Computed effects of successive mutations in an 80-residue minibinder against a Clostridium cell wall/surface repeat protein

The target is a cell wall/surface repeat protein from Clostridium, and the sequence shown may be a single domain of it.

Target sequence: MSFSNKSSSNRQANENMLINSSHIGNDTIVMVGSFGSILVSRDDGLTWHSKTSGTSNDLNSIAFGNNTFIAVGSSGTILISRDIGKTWRSKTAGTSNDLNSITFGNNIFIAVGSSGTILISRDNGVTWHSKISGTSKNLTGIVLANNNFVAYGSSITVISTNIGRTWHST

Starting binder sequence: MLPFEPGEPRPVSLVTVDPDGRVYEYDATARLEKIEEDGKIRYRLYITLLEMREVDPKTGKKKRRPVPKPIYAELELEED

Predicted starting complex, target first:
């Protein structure tokens, strides 16, 4: 399958490129951003529809797993779609700290954010539980690398080797 | 209906899901440009990809991939 689009280069602002070759076909693309914005394309980026998020809080990151999109953002915002981006519902994070990044791996969702916040859902986003990160520093990203979850910020890295159960600085 | 005002690029996150379940994640910027043609107002969506990650559909393990050559595509939003 291929994802076909038109392309151009440089600051002349003629065109923006969307994804090619390794994901070709009628992909669903979900974009999230500031002011609670959610845009969905079902035709490989040719047309886009704005979706109601129910919030004006910024959406900082989005992940997909188990047929579920989860977006996270400022002020503890968590939004979930189970219909491939058609409708969105909020979920309680248990914190008003900003959520900066979310990932899916090993059948769990993990979100990280300000003040060392780590949240985990093991039930596909239905409930969220905080974990002790061992730091009060902001966490700006979360990835799965070498079978470990790695949460990081500008001057901090914490790692879980047991699927998010415990976290240790490196 | 506009998701945000036309103007400067702002950060966005994107996820693609293909019919085979393959998933890619992107960090990007997006901006809207207002275009007036033949008495109609239209908006173009410009997306600049900054980082691309391939997601293993079984484990969720991510591998950072080279961003495709910086190619800008002009996209039109459907009018309300």
């Amino acid at each position: 399958m291929s994802f076909s689009n038109k392309s151009s280069s440089n600051r002349q602002a003629n065109e923006n490129m969307l994804i090619n070759s390794s994901h070709i076909g009628n992909d669903t693309i979900v974009m999230v951003g500031s002011f609670g914005s959610i845009l969905v394309s079902r035709d490989d980026g040719l047309t886009w529809h704005s979706k109601t998020s129910g919030t004006s809080n910024d959406l900082n990151s989005i992940a997909f797993g188990n047929n579920t999109f989860i977006a996270v953002g400022s002020s503890g915002t968590i939004l979930i779609s189970r219909d491939i981006g058609k409708t969105w519902r909020s979920k309680t994070a248990g914190t008003s700290n900003d959520l900066n990044s979310i990932t899916f791996g090993n059948n769990i969702f993990i979100a990280v954010g300000s003040s060392g916040t780590i949240l985990i859902s093991r039930d596909n986003g239905v409930t969220w539980h905080s974990k002790i990160s061992g730091t009060s520093k902001n966490l700006t990203g979360i990835v799965l690398a070498n079978n470990n979850f790695v949460a990081y910020g500008s001057s901090i890295t914490v790692i879980s080797t047991n699927i998010g159960r415990t976290w240790h600085s490196t | 209906m506009l998701p945000f005002e036309p103007g400067e690029p702002r950060p966005v996150s994107l996820v693609t899901v293909d019919p085979d379940g393959r998933v890619y994640e992107y960090d990007a910027t997006a901006r809207l440009e207002k275009i007036e043609e033949d008495g109609k107002i239209r908006y173009r969506l410009y997306i600049t990809l900054l980082e691309m990650r391939e997601v293993d559909p079984k484990t969720g393990k991510k591998k950072r991939r080279p961003v495709p050559k910086p190619i800008y595509a002009e996209l039109e939003l459907e009018e309300d």

The structures described here, and the effects of each mutation on binding, come from computation and not from measurement.

The first variant carries P3F and R22H. In the starting design, binder Pro3 sits in the N-terminal loop and rests against target Leu39, while Arg22, on the second strand, makes only marginal contact with target His23. Carrying P3F and R22H, the complex with the target is predicted to be about as stable as the best design so far, so neither mutation is kept. Phe3 now reaches target Phe35, Ser37 and Leu39, whereas His22 has no lasting contact. Binder Asp18 and Ile71 lose their contacts with target His23 and Met17, which may offset what the larger aromatic ring adds.

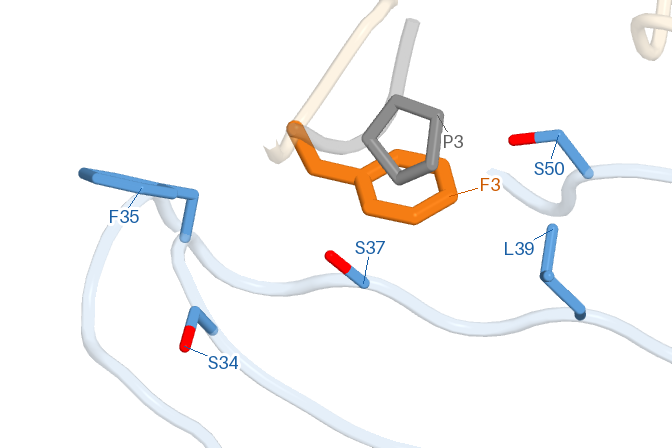
Close-up of P3F, with the old side chain in gray, the new one in orange and target residues, including Phe35, Ser37 and Leu39, in blue. In every panel, a dashed line is a polar contact in that particular model; the description keeps to bonds found in a majority of the models.

The next variant combines L14Y and Y72I. Leu14 lies on the first strand against target Ile29 and Met31, and Tyr72 lies on the fifth strand against target Ser9 and Asn10. When L14Y and Y72I are applied, contact with the target is predicted to weaken, and the best design so far stays as it was. Tyr14 still covers Ile29 and Met31, but Ile72 touches only target Asn14. Isoleucine lacks the hydroxyl and the ring that tyrosine offers to a polar patch, which may contribute to the loss, although the two mutations are not separated.

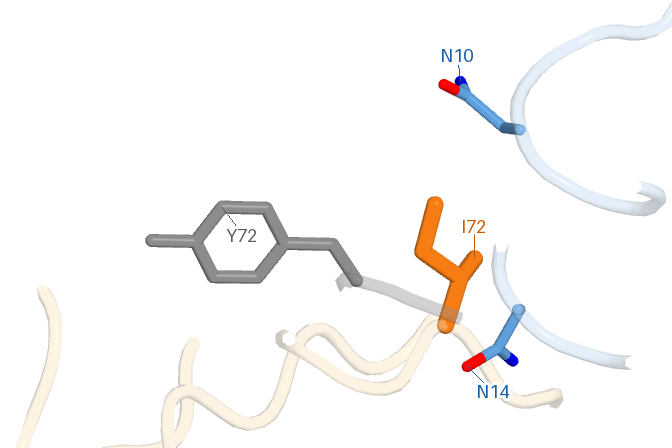
Close-up of Y72I, with target Asn10 and Asn14 drawn.

P11K and L77F are tested together. Pro11, on the first strand, makes slight contact with target Gly33 and Ser34; Leu77, in the C-terminal loop, has no lasting contact. P11K with L77F is predicted to be binding-neutral, and neither mutation is carried forward. Lys11 still only brushes Gly33, and Phe77 remains free of the target. Both positions lie at the margin of the interface, which probably explains why changes in charge and size matter so little.

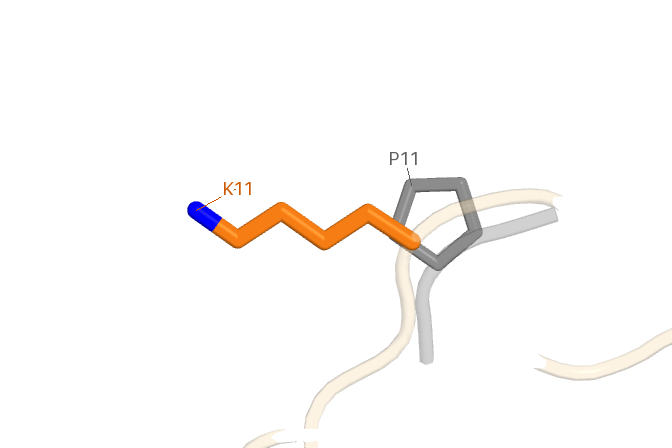
Close-up of P11K, where no target residue is close enough to be drawn.

The following variant carries L45F and E76D. Leu45, on the third strand, is in contact with target Met31, Leu39 and Trp48. Glu76, on the fifth strand, makes slight contact with target Thr47 and Trp48. With L45F and E76D, the binder is expected to bind far less tightly, and the best design so far is retained. The model gives no reliable placement for this variant, so its new contacts cannot be read. The larger ring of phenylalanine may fit poorly where leucine sat among three nonpolar residues, but the pair does not show which mutation is responsible.

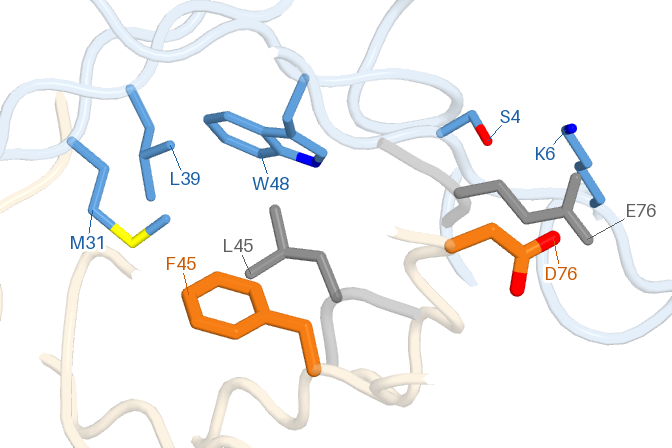
Close-up of L45F and E76D, with target residues including Met31, Leu39 and Trp48 drawn.

V12I and Y72F come next. Val12, on the first strand, rests against target Met31, and Tyr72 again sits beside Ser9 and Asn10. As a result of V12I and Y72F, affinity toward the target is predicted to be largely lost, and both mutations are dropped. Here too the binder cannot be placed with confidence. One mutation adds a single methylene group and the other removes a single hydroxyl, and the known contacts do not explain so large an effect from such small changes.

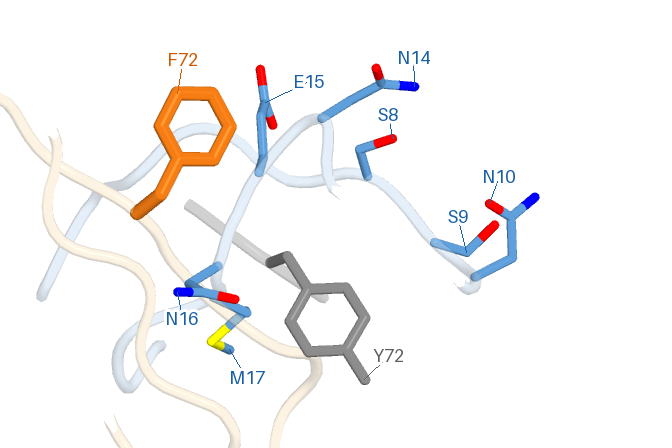
Close-up of Y72F, with target residues including Ser9, Asn10 and Asn14 drawn.

Another variant pairs I47F with K62R. Ile47, on the third strand, contacts target Met31 and Trp48, while Lys62, on the fourth strand, forms a hydrogen bond to target Thr103. The I47F and K62R variant was built from the best design so far; toward the target, it is predicted to be the weaker binder, and it is not adopted. Phe47 keeps both of its neighbors, and Arg62 keeps the bond to Thr103 while adding one to the backbone of Phe104. The binder nevertheless shifts on the target, and Asp18 and Lys61 lose contacts with His23 and Leu144. The bulkier ring at position 47 may force this shift, though the pairing leaves that open.

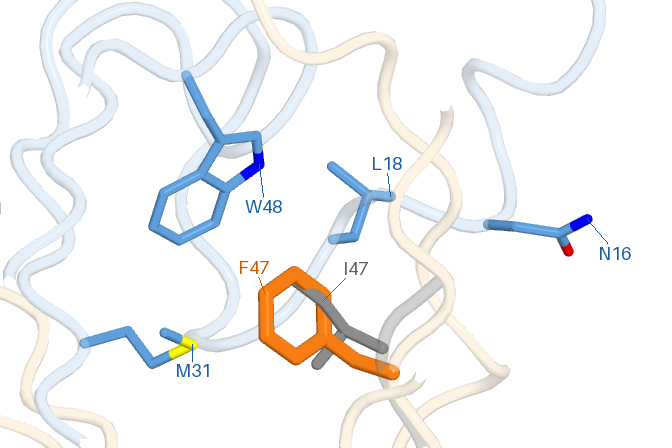
Close-up of I47F, with target residues including Met31 and Trp48 drawn.

I71V and E74F are then applied to the fifth strand. Ile71 touches target Met17, and Glu74 has no lasting contact. Carrying I71V and E74F, the complex is predicted to be about as stable as the best design so far, which remains unchanged. Val71 touches target Asn16 and Ile19 instead of Met17, and Phe74 only grazes Leu46, Thr47 and Trp48. Valine preserves the nonpolar character of position 71, which is a likely reason that little changes there.

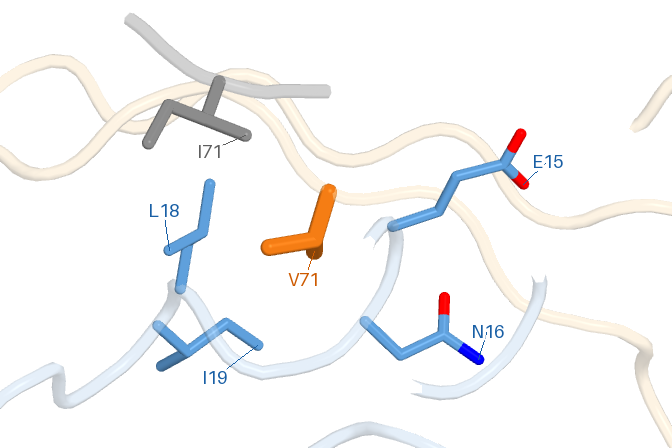
Close-up of I71V, with target residues including Asn16, Leu18 and Ile19 drawn.

The variant after that has V15T and R31M. Val15, in the middle of the first strand, pairs through its backbone with target Val30, and its side chain rests against Ile62 and Phe69. Arg31, on the second strand, has no lasting contact. When V15T and R31M are applied, contact with the target is predicted to weaken greatly, and neither mutation is kept. No dependable pose is obtained. Threonine brings a polar hydroxyl to a nonpolar pocket, which is a plausible cause, but R31M was not tested apart from it.

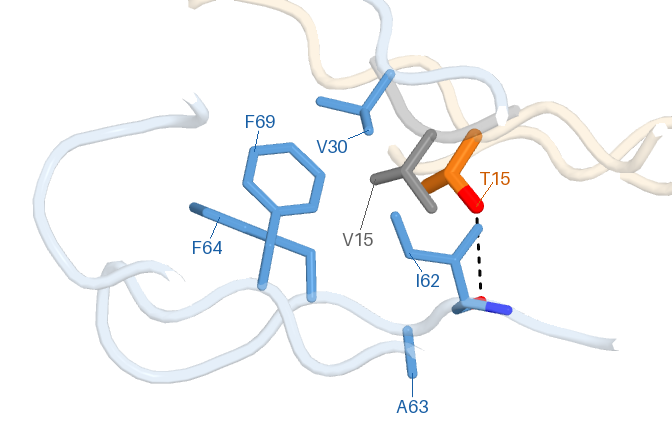
Close-up of V15T, with target residues including Val30, Ile62 and Phe69 drawn.

S13Q and I71L are introduced together. Ser13, on the first strand, pairs through its backbone with target Val32, and Ile71 contacts Met17. The combination of S13Q and I71L is predicted to be a gain for binding, and both mutations pass into the best design so far. Gln13 keeps the backbone pairing, Leu71 touches Leu18 as well as Met17, and binder Glu74 gains a backbone hydrogen bond with target Leu46. The added nonpolar contact at position 71 may help, but the separate contribution of S13Q is unknown.

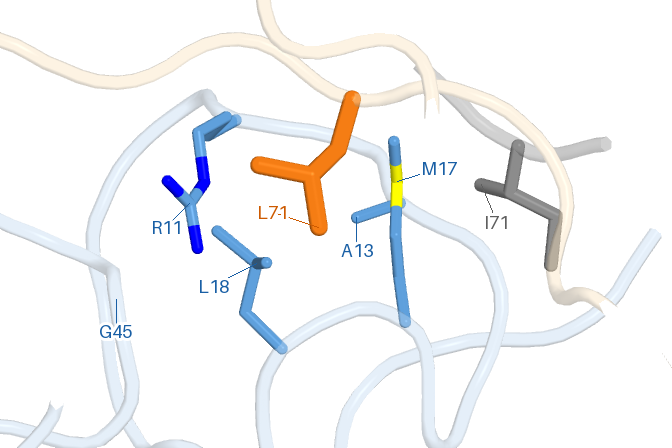
Close-up of I71L, with target residues including Met17 and Leu18 drawn.

K62A and L75F form the next pair. Lys62 supplies the hydrogen bond to target Thr103, and Leu75, on the fifth strand, rests against target Trp48. With K62A and L75F, the binder is expected to bind far less tightly, so the best design so far still carries Lys62 and Leu75. Ala62 has no lasting contact with the target. Phe75 keeps Trp48 and adds Phe3 of the target, yet the binder shifts, and Ala30, Leu45 and Leu71 lose contacts with Met31, Leu39 and Leu18. Alanine cannot replace the lysine hydrogen bond, and the larger ring may disturb the packing; the two effects cannot be told apart.

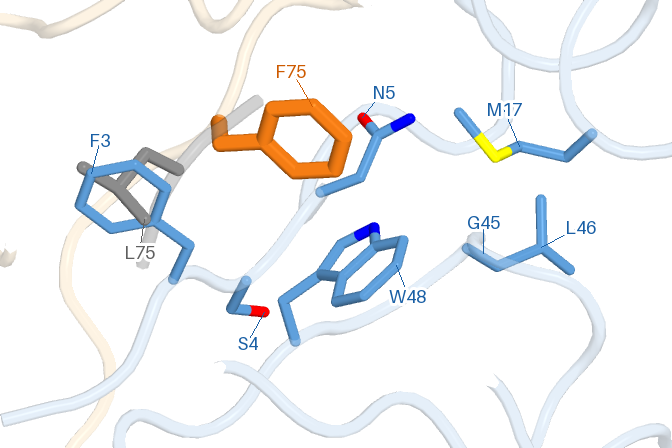
Close-up of L75F, with target residues including Phe3 and Trp48 drawn.

The next variant carries L71I and E76I, the first of which restores the original residue at position 71. Leu71 touches target Met17 and Leu18. Glu76 now pairs through its backbone with Trp48, and also forms a hydrogen bond to His49 and lies against it. As a result of L71I and E76I, affinity toward the target is predicted to be gained, and both mutations are kept. Ile71 touches Leu18 alone. Ile76 retains the backbone pairing and its contact with His49 but gives up the side-chain hydrogen bond. A nonpolar side chain may suit this contact better than a charged one, although the variant does not isolate E76I.

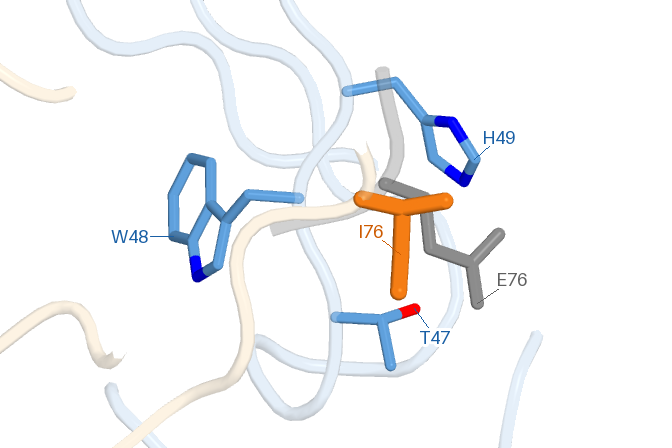
Close-up of E76I, with target Thr47, Trp48 and His49 drawn.

T16R and V17I alter neighboring residues on the first strand. Thr16 rests against target Ile29; Val17 pairs through its backbone with Thr28 and contacts Phe64 and Phe69. The T16R and V17I variant was built from the best design so far, and toward the target it is predicted to be the stronger binder; both mutations are carried forward. Arg16 forms a salt bridge with target Asp27 and still covers Ile29. Ile17 keeps its earlier contacts and adds Ile84 and the side of Thr28. Opposite charge at one position and greater nonpolar surface at the other are both reasonable explanations, but their shares are not resolved.

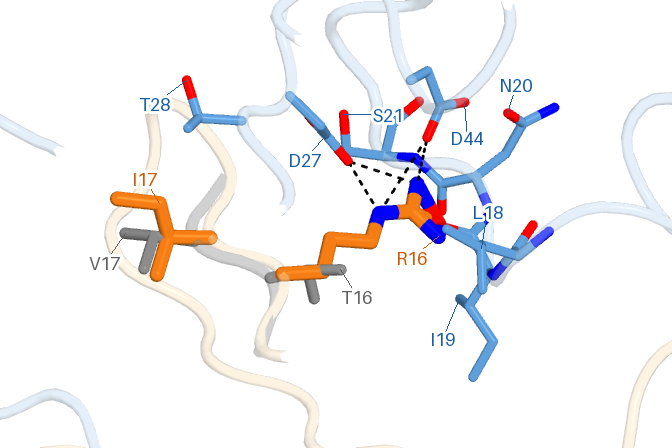
Close-up of T16R and V17I, with target residues including Asp27 and Thr28 drawn.

K61E is tested alone. Lys61, on the fourth strand, lies against target Leu144 and forms a hydrogen bond to Asn147. Carrying K61E, the complex is predicted to be about as stable as the best design so far, and Lys61 is retained. Glu61 still touches Leu144 but loses the bond to Asn147, and binder Pro19 loses its contact with Asn26. No charged target residue is among the contacts of position 61, which may be why reversing the charge costs so little.

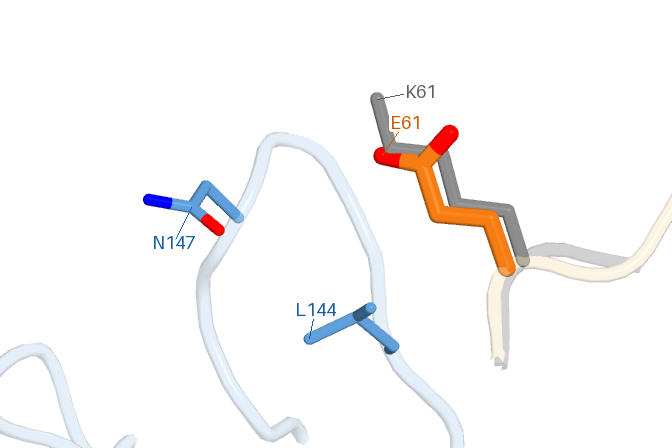
Close-up of K61E, with target Leu144 and Asn147 drawn.

L49F is also tested alone. Leu49, near the end of the third strand, rests against target Leu18. When L49F is applied, contact with the target is predicted to strengthen, and Phe49 becomes part of the best design so far. Phe49 covers the same Leu18, while binder Ile76 gains contact with target Thr47. The larger nonpolar surface of phenylalanine is a likely reason, and because this is a single mutation the gain can be assigned to it.

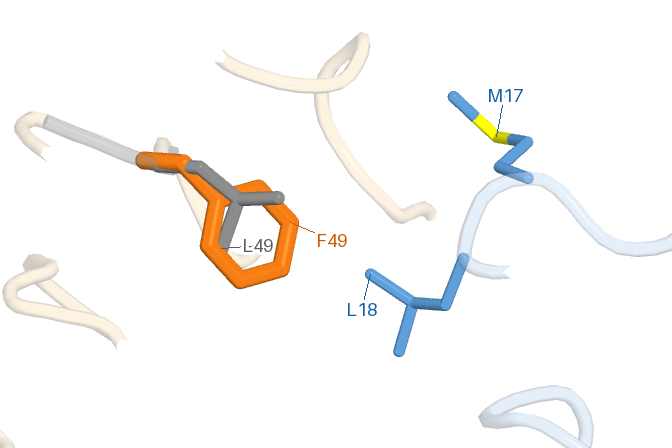
Close-up of L49F, with target Met17 and Leu18 drawn.

Q13K and R16S return to the first strand. Gln13 pairs through its backbone with target Val32 and touches Ser61. Arg16 holds the salt bridge with Asp27, forms a side-chain hydrogen bond to the backbone of Leu18, and lies against Leu18, Asp27 and Ile29. Q13K with R16S is predicted to be binding-neutral, and neither mutation is adopted. Lys13 keeps the backbone pairing, whereas Ser16 touches only Ile29. Binder Lys58 gains a backbone hydrogen bond with Asn106, which may partly compensate for the lost salt bridge.

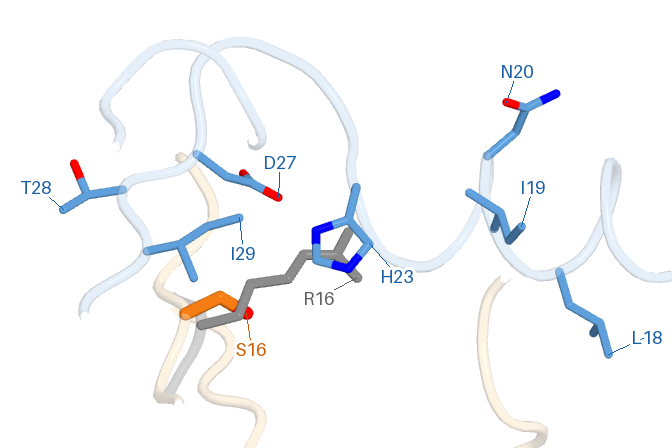
Close-up of R16S, with target residues including Leu18, Asp27 and Ile29 drawn.

Q13L and L14M are combined next. Gln13 has the contacts just described, and Leu14 now rests against target Ile29, Met31 and Trp48. With Q13L and L14M, the binder is expected to bind about as tightly as before, and the best design so far is unchanged. Leu13 keeps the backbone pairing with Val32 and touches Asn60 in place of Ser61; Met14 keeps all three neighbors. The backbone pairing does not depend on the side chain at position 13, which may explain the tolerance.

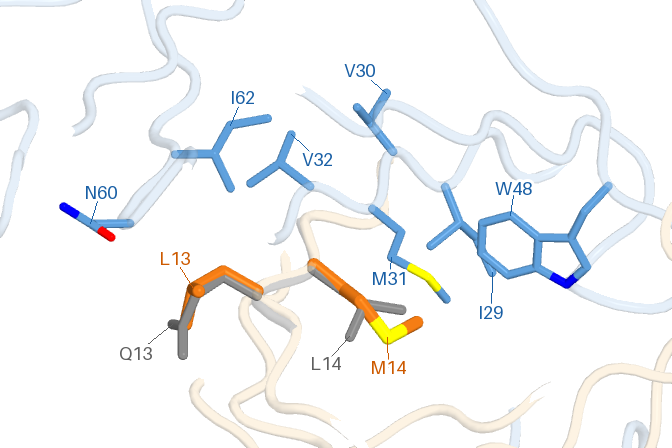
Close-up of Q13L and L14M, with target residues including Ile29, Met31, Trp48 and Asn60 drawn.

L14M is then examined by itself, replacing the same Leu14 and its contacts with Ile29, Met31 and Trp48. As a result of L14M, affinity toward the target is predicted to be neither gained nor lost, and Leu14 is kept. Met14 touches the same three residues. Both side chains are nonpolar and of similar size, which fits the unchanged result.

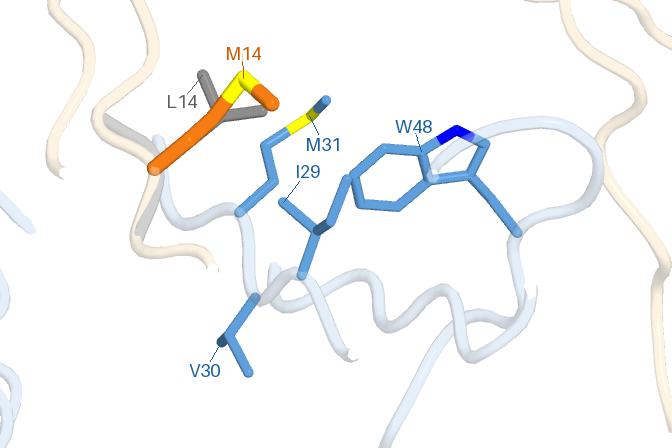
Close-up of L14M, with target Ile29, Val30, Met31 and Trp48 drawn.

The best design overall is therefore the one that gained L49F. It differs from the starting design by S13Q, T16R, V17I, L49F and E76I, with isoleucine again at position 71, and its predicted binding is far stronger than that of the starting design.

Final binder sequence: MLPFEPGEPRPVQLVRIDPDGRVYEYDATARLEKIEEDGKIRYRLYITFLEMREVDPKTGKKKRRPVPKPIYAELILEED

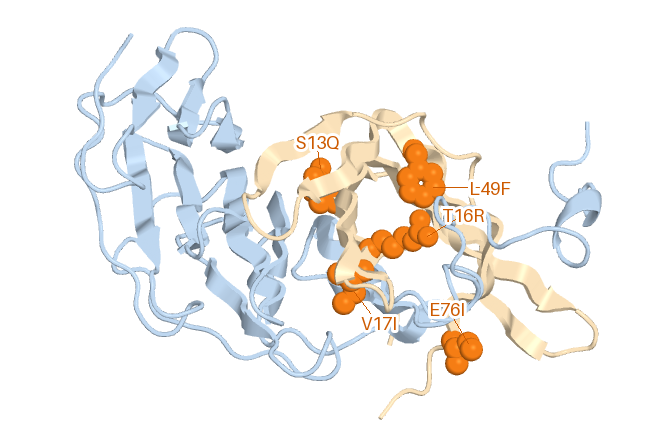
The whole final complex, with the target in pale blue, the binder in pale orange and the side chains that differ from the starting design as orange spheres.

Taken together, the predictions favor a binder that lays its first strand along target residues Thr28 to Val32. Positions 13, 15 and 17 pair with that strand through their backbones. Position 15 should probably stay nonpolar, since it faces Ile62 and Phe69 and the variant with threonine there fares far worse. Position 17 appears to suit isoleucine, which reaches Phe64, Phe69 and Ile84. Position 14 accepts leucine or methionine equally against Ile29, Met31 and Trp48. Arginine at position 16 can meet the negative charge of Asp27, but its loss alongside Q13K is tolerated, so the salt bridge seems helpful at most. Position 13 tolerates several side chains.

The third and fifth strands cover Met31, Trp48, Leu18 and His49 with nonpolar residues. Phenylalanine is favored at position 49, yet every variant that places it at position 45, 47 or 75 is predicted to bind less well, always with a second mutation present; aromatic bulk is thus best added at the edge near Leu18 and treated with caution around Trp48. Isoleucine at position 76 appears to suit His49, and position 71 accepts valine, leucine or isoleucine. Tyr72 and Lys62 are best left alone, because each variant that changes either one loses predicted binding, though never in isolation. Positions 3, 11 and 61 tolerate the changes tried and offer little leverage. Binder Asp18 still lies near target Asp27, a pairing of like charges that chemistry would advise against and that no variant here tests.